Biochemist: The target is a DNA-binding Lrp family transcriptional regulator from Rhizobiaceae: MKPIFVQLRCKPGKTYEVADAIYKTELVSELYSTSGEWDLLLKVYISDEAEIGRFVNEKIACIPGIERSLTTITFTAF

The starting antibody Fv, with VH and VL each numbered sequentially, is: VH: QVQLVQSGAEVKKPGASVKVSCKASGYTFTDLDIHWVRQAPGQGLEWMGYIYPDSGKTKYAQNFQDRVTMTRDTSISTAYMELSRLRSDDTAVYYCARTRLNVGSFGMAYWGQGTTVTVSS VL: DIVMSQSPSSLSASVGDRVTITCKSSQSLYDSGIGKYLVAWYQQKPGKSPKLLIYWGDRLQSGVPDRFSGSGSGTDFTLTISSLQPEDFATYYCQQSYGPSTFGQGTKLEIK

In silico complex, binder last:
Amino acid sequence: MKPIFVQLRCKPGKTYEVADAIYKTELVSELYSTSGEWDLLLKVYISDEAEIGRFVNEKIACIPGIERSLTTITFTAF
Amino acid sequence: QVQLVQSGAEVKKPGASVKVSCKASGYTFTDLDIHWVRQAPGQGLEWMGYIYPDSGKTKYAQNFQDRVTMTRDTSISTAYMELSRLRSDDTAVYYCARTRLNVGSFGMAYWGQGTTVTVSS
Amino acid sequence: DIVMSQSPSSLSASVGDRVTITCKSSQSLYDSGIGKYLVAWYQQKPGKSPKLLIYWGDRLQSGVPDRFSGSGSGTDFTLTISSLQPEDFATYYCQQSYGPSTFGQGTKLEIK
């Protein structure tokens, strides 16, 4: 399995509803509310056999209340 | 609650094939790999491979590569392991197992109950 | 394949003893992308499925008593039971998932 980070921008007033839905998926190892352009930061471990773009789109970004997402692929944990 | 429920015991003759099923419940079946592990009587654990149910992509242990086929039916949340050209030393308990997603665990936290396959002349 | 050499093969101990079981891998199990050692430890009782005790080399699985602990780095990994209980007599396995997964051959822990 490999980690990715996903940042979410939520529709106004929807951040807690989206966070609750994300939490209930059990897909996310870490979930934070953030300041600035993005509302939520997710750390997600995915199967080595998964296509990252498809995984995020079909299992995360489809959740009602999400406006935008940004996926960051990482290389090294220091 | 995550559950993996396997098909019942099988008795086979050498040269035949066996197909063991593993029905998953309590989570979204397509989210995680299903692993297969076997254990011969009085022996240790032997990893056979995994399937990612969303795509159906597999990775097999080298010594099973030419005899094992792992498949799934996502409509019934069920994984399958088929082992062909059975030999008497394929007599074992066969387990399906799943990792724990939300902590990034690479340990298998959830196991099926096991399926005994006996291969005898 | 990465070889996991587990020792001892069997061990006799009494309730209350501290028990140590080791695994040595044929190469480093550190995954730099994750920042963890990809090692797990399992307990198995006769006729039962294996039970996960430790993951990432040193993290305790939920619901496992804290008398179990894991340690190690590089190629050397250890499972410790700090005060052996009657229910701890079982066979223990280490597992690596850095490459195609492999298990140690097992350590049978018996009552003395």

Structural biologist: Every structure and binding outcome here is a computed prediction, not a measurement.

Biochemist: Would VH Ser55Gly with VL Ser32Ala be a gain or a loss for binding?

Structural biologist: A predicted loss, so the starting design remains the incumbent. VL Ala32 keeps the backbone hydrogen bond to target Ala77, but VH Gly55 gives up a light contact with target Glu49. Elsewhere, VH Asp54 gains a salt bridge to target Lys59, while VH Leu101 leaves target Leu27. The lost packing may outweigh the new bridge.

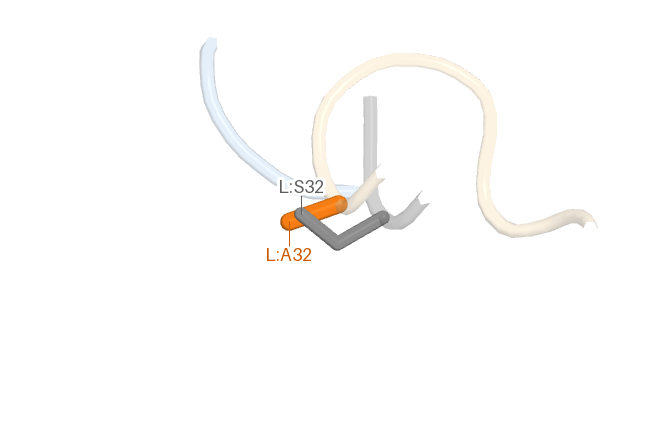
VL Ser32Ala, old side chain gray and new orange, with no target residue (blue in other close-ups) near enough to draw. Only one of the repeated predictions is pictured each time, with dashes for its possible hydrogen bonds; the text follows the consensus of the predictions, so the two can differ.

Biochemist: Any binding penalty from VH Tyr50Phe with VH Leu101Phe?

Structural biologist: Yes, a large predicted penalty, with no reliable pose. Phenylalanine lacks the hydroxyl of VH Tyr50, which hydrogen-bonds to target Glu49, and may be too bulky where VH Leu101 meets target Met1 and Leu27. Either could be responsible.

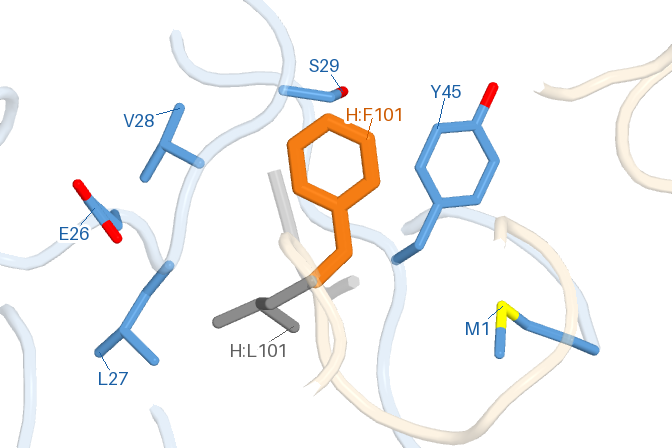
VH Leu101Phe with target Met1, Leu27 and Tyr45.

Biochemist: Predict the consequence of VH Tyr52Met for target engagement.

Structural biologist: Much weaker predicted engagement, and the binder's placement becomes uncertain. The tyrosine lies against target Ser47, Glu49 and Ala50; flexible methionine probably cannot replace its broad, flat ring.

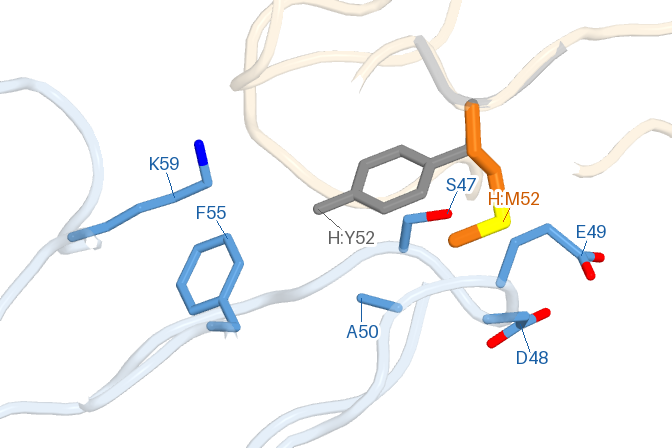
VH Tyr52Met overlaid on the incumbent's pose, with target Ser47, Glu49 and Ala50.

Biochemist: Does VH Asp54Asn with VL Ser32Gly reduce affinity?

Structural biologist: Yes, predicted affinity falls sharply, leaving no trustworthy pose. Asparagine removes the charge that pairs VH Asp54 with target Arg54, though it should also ease repulsion from target Glu58. Glycine may loosen the VL loop whose backbone bonds to target Ala77. The two effects cannot be separated.

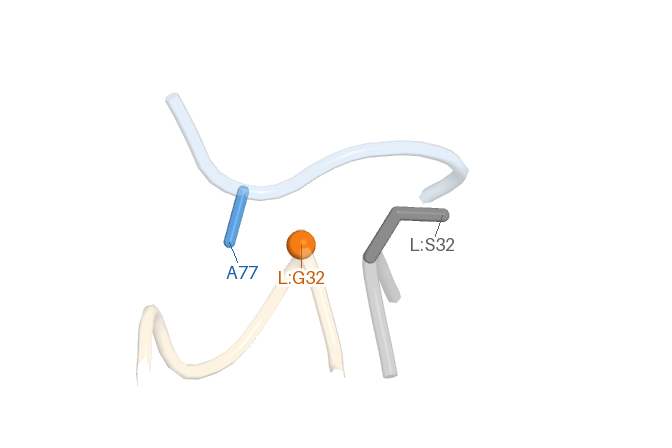
VL Ser32Gly overlaid on the incumbent's pose, with target Ala77.

Biochemist: Is VH Lys57His a gain or a loss?

Structural biologist: A large computed loss, without a dependable complex. The lysine rests against target Glu49. Histidine is shorter and mostly neutral, so it probably suits that acidic neighbour less well.

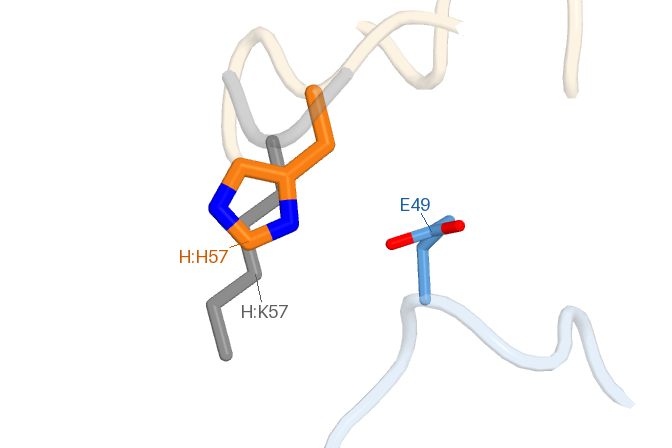
VH Lys57His with target Glu49.

Biochemist: Any penalty from VH Asn102Arg with VH Val103Lys?

Structural biologist: None; it's a predicted bonus, and this variant becomes the incumbent. The asparagine packs only against target Glu26; arginine keeps that contact and reaches target Tyr23, adding packing and a hydrogen bond. Next door in CDR-H3, valine merely grazes target Ser29, whereas lysine forms a backbone-to-backbone hydrogen bond with it. That bond doesn't show that lysine's charge matters, and either substitution could supply the benefit.

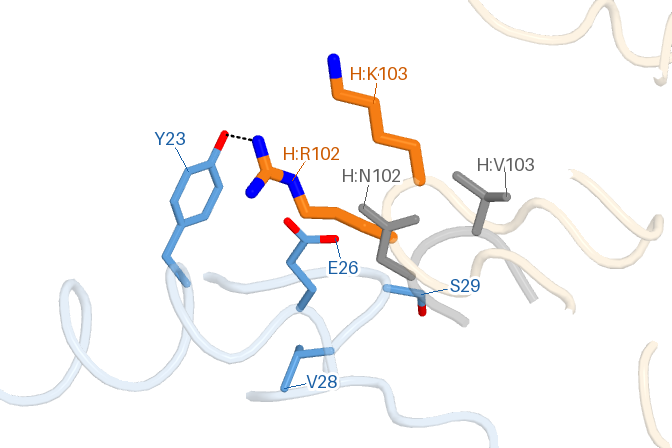
VH Asn102Arg and Val103Lys with target Tyr23, Glu26 and Ser29.

Biochemist: Predict the consequence of VH Leu32Phe with VH Thr99Leu.

Structural biologist: Stronger engagement is expected, and both carry forward. The old residues only brush target Met1. Now VH Phe32 packs against target Glu26 and Leu27, and VH Leu99 against target Met1, suggesting that larger nonpolar side chains fill the space better. VH Arg98 also gains a salt bridge, and VH Tyr110 a hydrogen bond, to target Glu26.

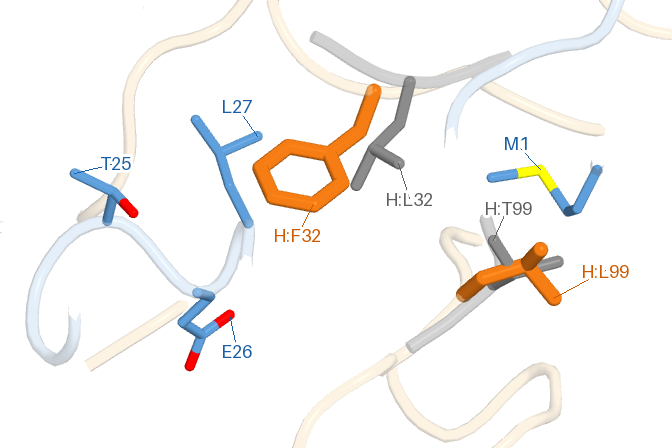
VH Leu32Phe and Thr99Leu with target Met1, Glu26 and Leu27.

Biochemist: Does VH Phe32Tyr with VH Lys57Arg reduce affinity?

Structural biologist: Yes, modelled affinity drops steeply, and the pose is unresolved. Tyrosine adds a hydroxyl where the ring meets target Glu26 and Leu27. Arginine keeps the positive charge beside target Glu49 but has a broader tip. Either might fit poorly, though the contacts don't settle it.

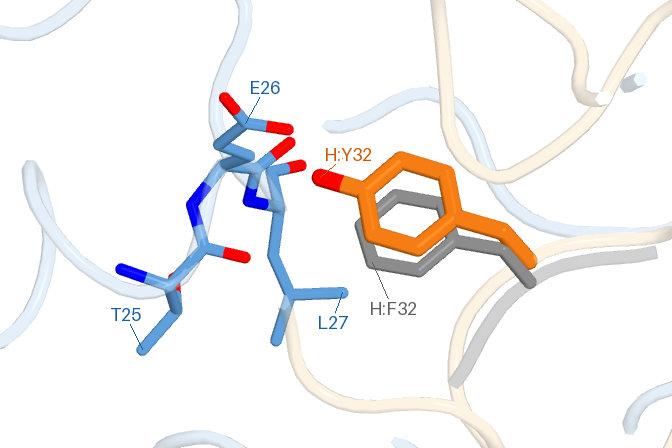
VH Phe32Tyr overlaid on the incumbent's pose, with target Thr25, Glu26 and Leu27.

Biochemist: Would VL Gly33Leu be a gain or a loss?

Structural biologist: A heavy predicted loss, with no convincing placement. This CDR-L1 glycine skims target Pro3, Phe75 and Ala77. Leucine may find no room there, or disfavour a backbone shape that glycine allows.

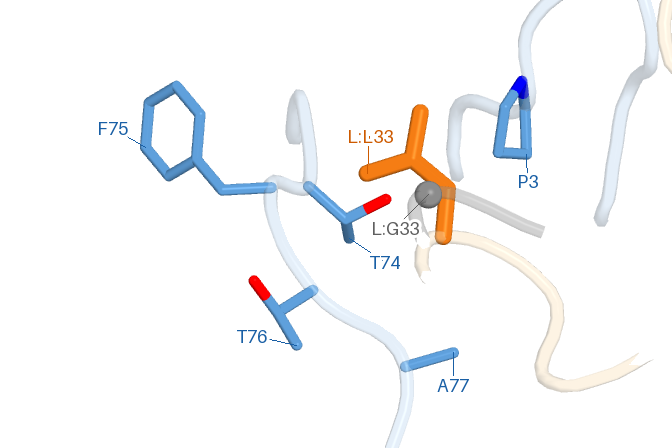
VL Gly33Leu overlaid on the incumbent's pose, with target Pro3, Phe75 and Ala77.

Biochemist: Any binding penalty from VH Asp31Leu with VH Tyr50Trp?

Structural biologist: Yes, a severe computed penalty, and the complex becomes uncertain. VH Asp31 packs against target Leu27 and Lys59, forming a salt bridge with the latter that leucine cannot make. Tryptophan may disturb the hydrogen bond to target Glu49. Both replacements of VH Tyr50 fare badly, but neither comes alone.

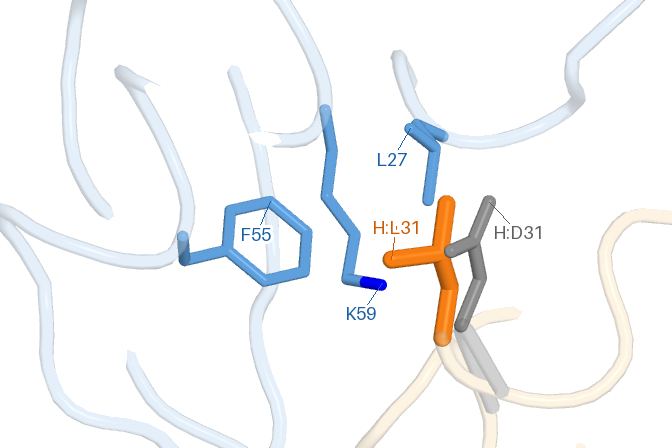
VH Asp31Leu overlaid on the incumbent's pose, with target Leu27, Phe55 and Lys59.

Biochemist: What do you predict for VH Phe32Tyr with VH Leu99Lys?

Structural biologist: Far weaker expected engagement, with no settled pose. Lysine brings a charge to where leucine covers nonpolar target Met1, which is plausibly costly. But the tyrosine beside target Glu26 and Leu27 now appears in two poor variants, so it may contribute too.

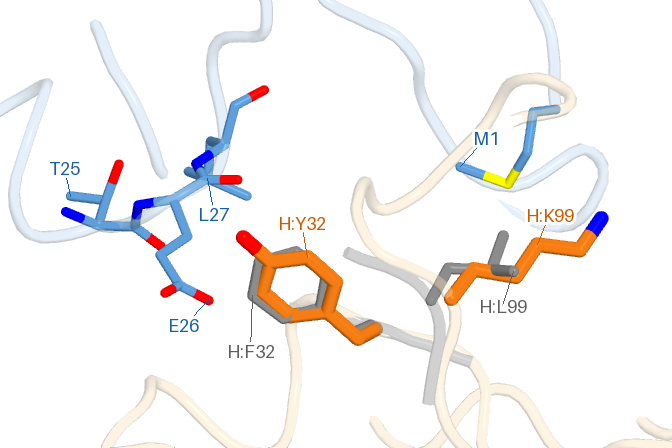
VH Phe32Tyr and Leu99Lys overlaid on the incumbent's pose, with target Met1, Glu26 and Leu27.

Biochemist: Does VH Leu99Val with VH Arg102Met reduce affinity?

Structural biologist: Yes, predicted affinity decreases greatly, and the binder cannot be placed reliably. Shorter valine may not reach target Met1. In the incumbent, VH Arg102 hydrogen-bonds to target Tyr23 and also forms a salt bridge with target Glu26; methionine offers packing without that polar chemistry.

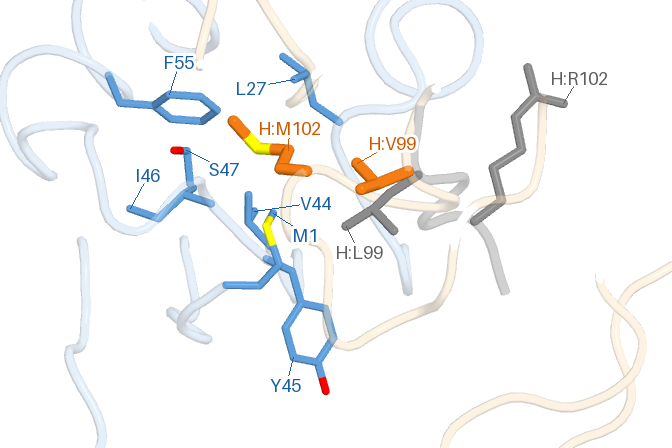
VH Leu99Val and Arg102Met overlaid on the incumbent's pose, with target Met1, Leu27 and Tyr45.

Biochemist: Is VH Tyr52His with VH Arg102Gln a gain or a loss?

Structural biologist: A large modelled loss, with the pose in doubt. Histidine offers a smaller ring to target Ser47, Glu49 and Ala50. Glutamine can hydrogen-bond, but lacks arginine's charge for target Glu26 and perhaps its reach to target Tyr23. Both could contribute.

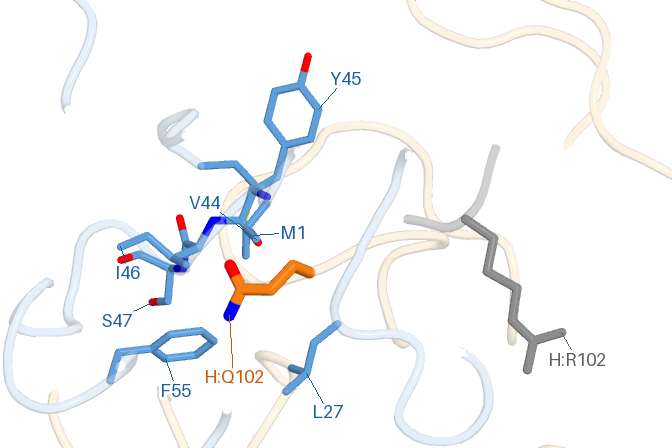
VH Arg102Gln overlaid on the incumbent's pose, with target Met1, Leu27 and Tyr45.

Biochemist: Any penalty from VH Asp33Glu?

Structural biologist: None; predicted binding improves, making this the incumbent. Glutamate keeps the hydrogen bond to target Ser47 and adds packing against it, probably thanks to its extra methylene. Elsewhere, VH Leu101 gains a backbone hydrogen bond to target Ser29 and VH Arg102 bonds to the backbone of target Tyr23, while VH Thr30 loses its hydrogen bond to target Lys59.

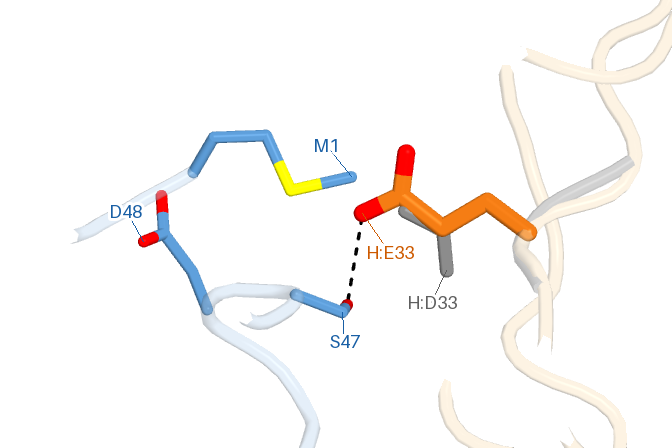
VH Asp33Glu with target Met1, Ser47 and Asp48.

Biochemist: Predict the consequence of VH Arg100Phe for engagement.

Structural biologist: Much weaker engagement is predicted. The arginine makes only glancing contact with target Glu26, and phenylalanine has no consistent target contact, so the contacts don't explain so large a drop. Altered loop shape or lost positive charge might.

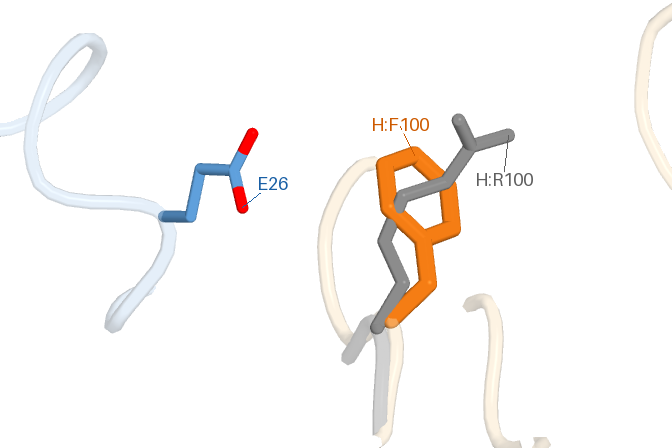
VH Arg100Phe with target Glu26.

Biochemist: Which design is best overall?

Structural biologist: The one carrying VH Leu32Phe, Asp33Glu, Thr99Leu, Asn102Arg and Val103Lys, with VL unchanged. It is predicted to bind far better than the start, with a confidently modelled interface: VH: QVQLVQSGAEVKKPGASVKVSCKASGYTFTDFEIHWVRQAPGQGLEWMGYIYPDSGKTKYAQNFQDRVTMTRDTSISTAYMELSRLRSDDTAVYYCARLRLRKGSFGMAYWGQGTTVTVSS VL: DIVMSQSPSSLSASVGDRVTITCKSSQSLYDSGIGKYLVAWYQQKPGKSPKLLIYWGDRLQSGVPDRFSGSGSGTDFTLTISSLQPEDFATYYCQQSYGPSTFGQGTKLEIK

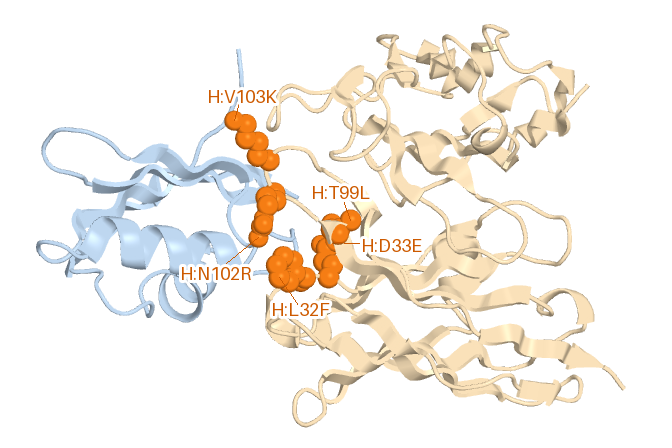
The whole final complex, target pale blue and binder pale orange, with side chains that differ from the start as orange spheres.

Biochemist: What does this target want from a binder?

Structural biologist: The predictions favour nonpolar packing surrounded by matched polar contacts, mostly from VH. VH Leu99, Leu101 and Phe106 cover target Met1, and VH Phe32 covers target Leu27. Target Glu26 takes positive partners, VH Arg98 and Arg102, the latter also reaching target Tyr23. Acidic VH Asp31 and Asp54 pair with target Lys59, and VH Asp54 also with target Arg54.

Along the target loop from Ser47 to Ala50, they favour tyrosines at VH 50 and 52, lysine at VH 57 and glutamate at VH 33, the only improvement isolated to one substitution. VL Ile34 and Trp56 pack against target Tyr45, while backbone hydrogen bonds hold target Ser29 and Ala77.

They argue against bulk at VL Gly33, methionine at VH 52, histidine at VH 57 and phenylalanine at VH 100. Less certainly, since the substitutions come in pairs, they disfavour tyrosine at VH 32, a shorter or charged residue at VH 99, and removing the charge at VH 31, 54 or 102.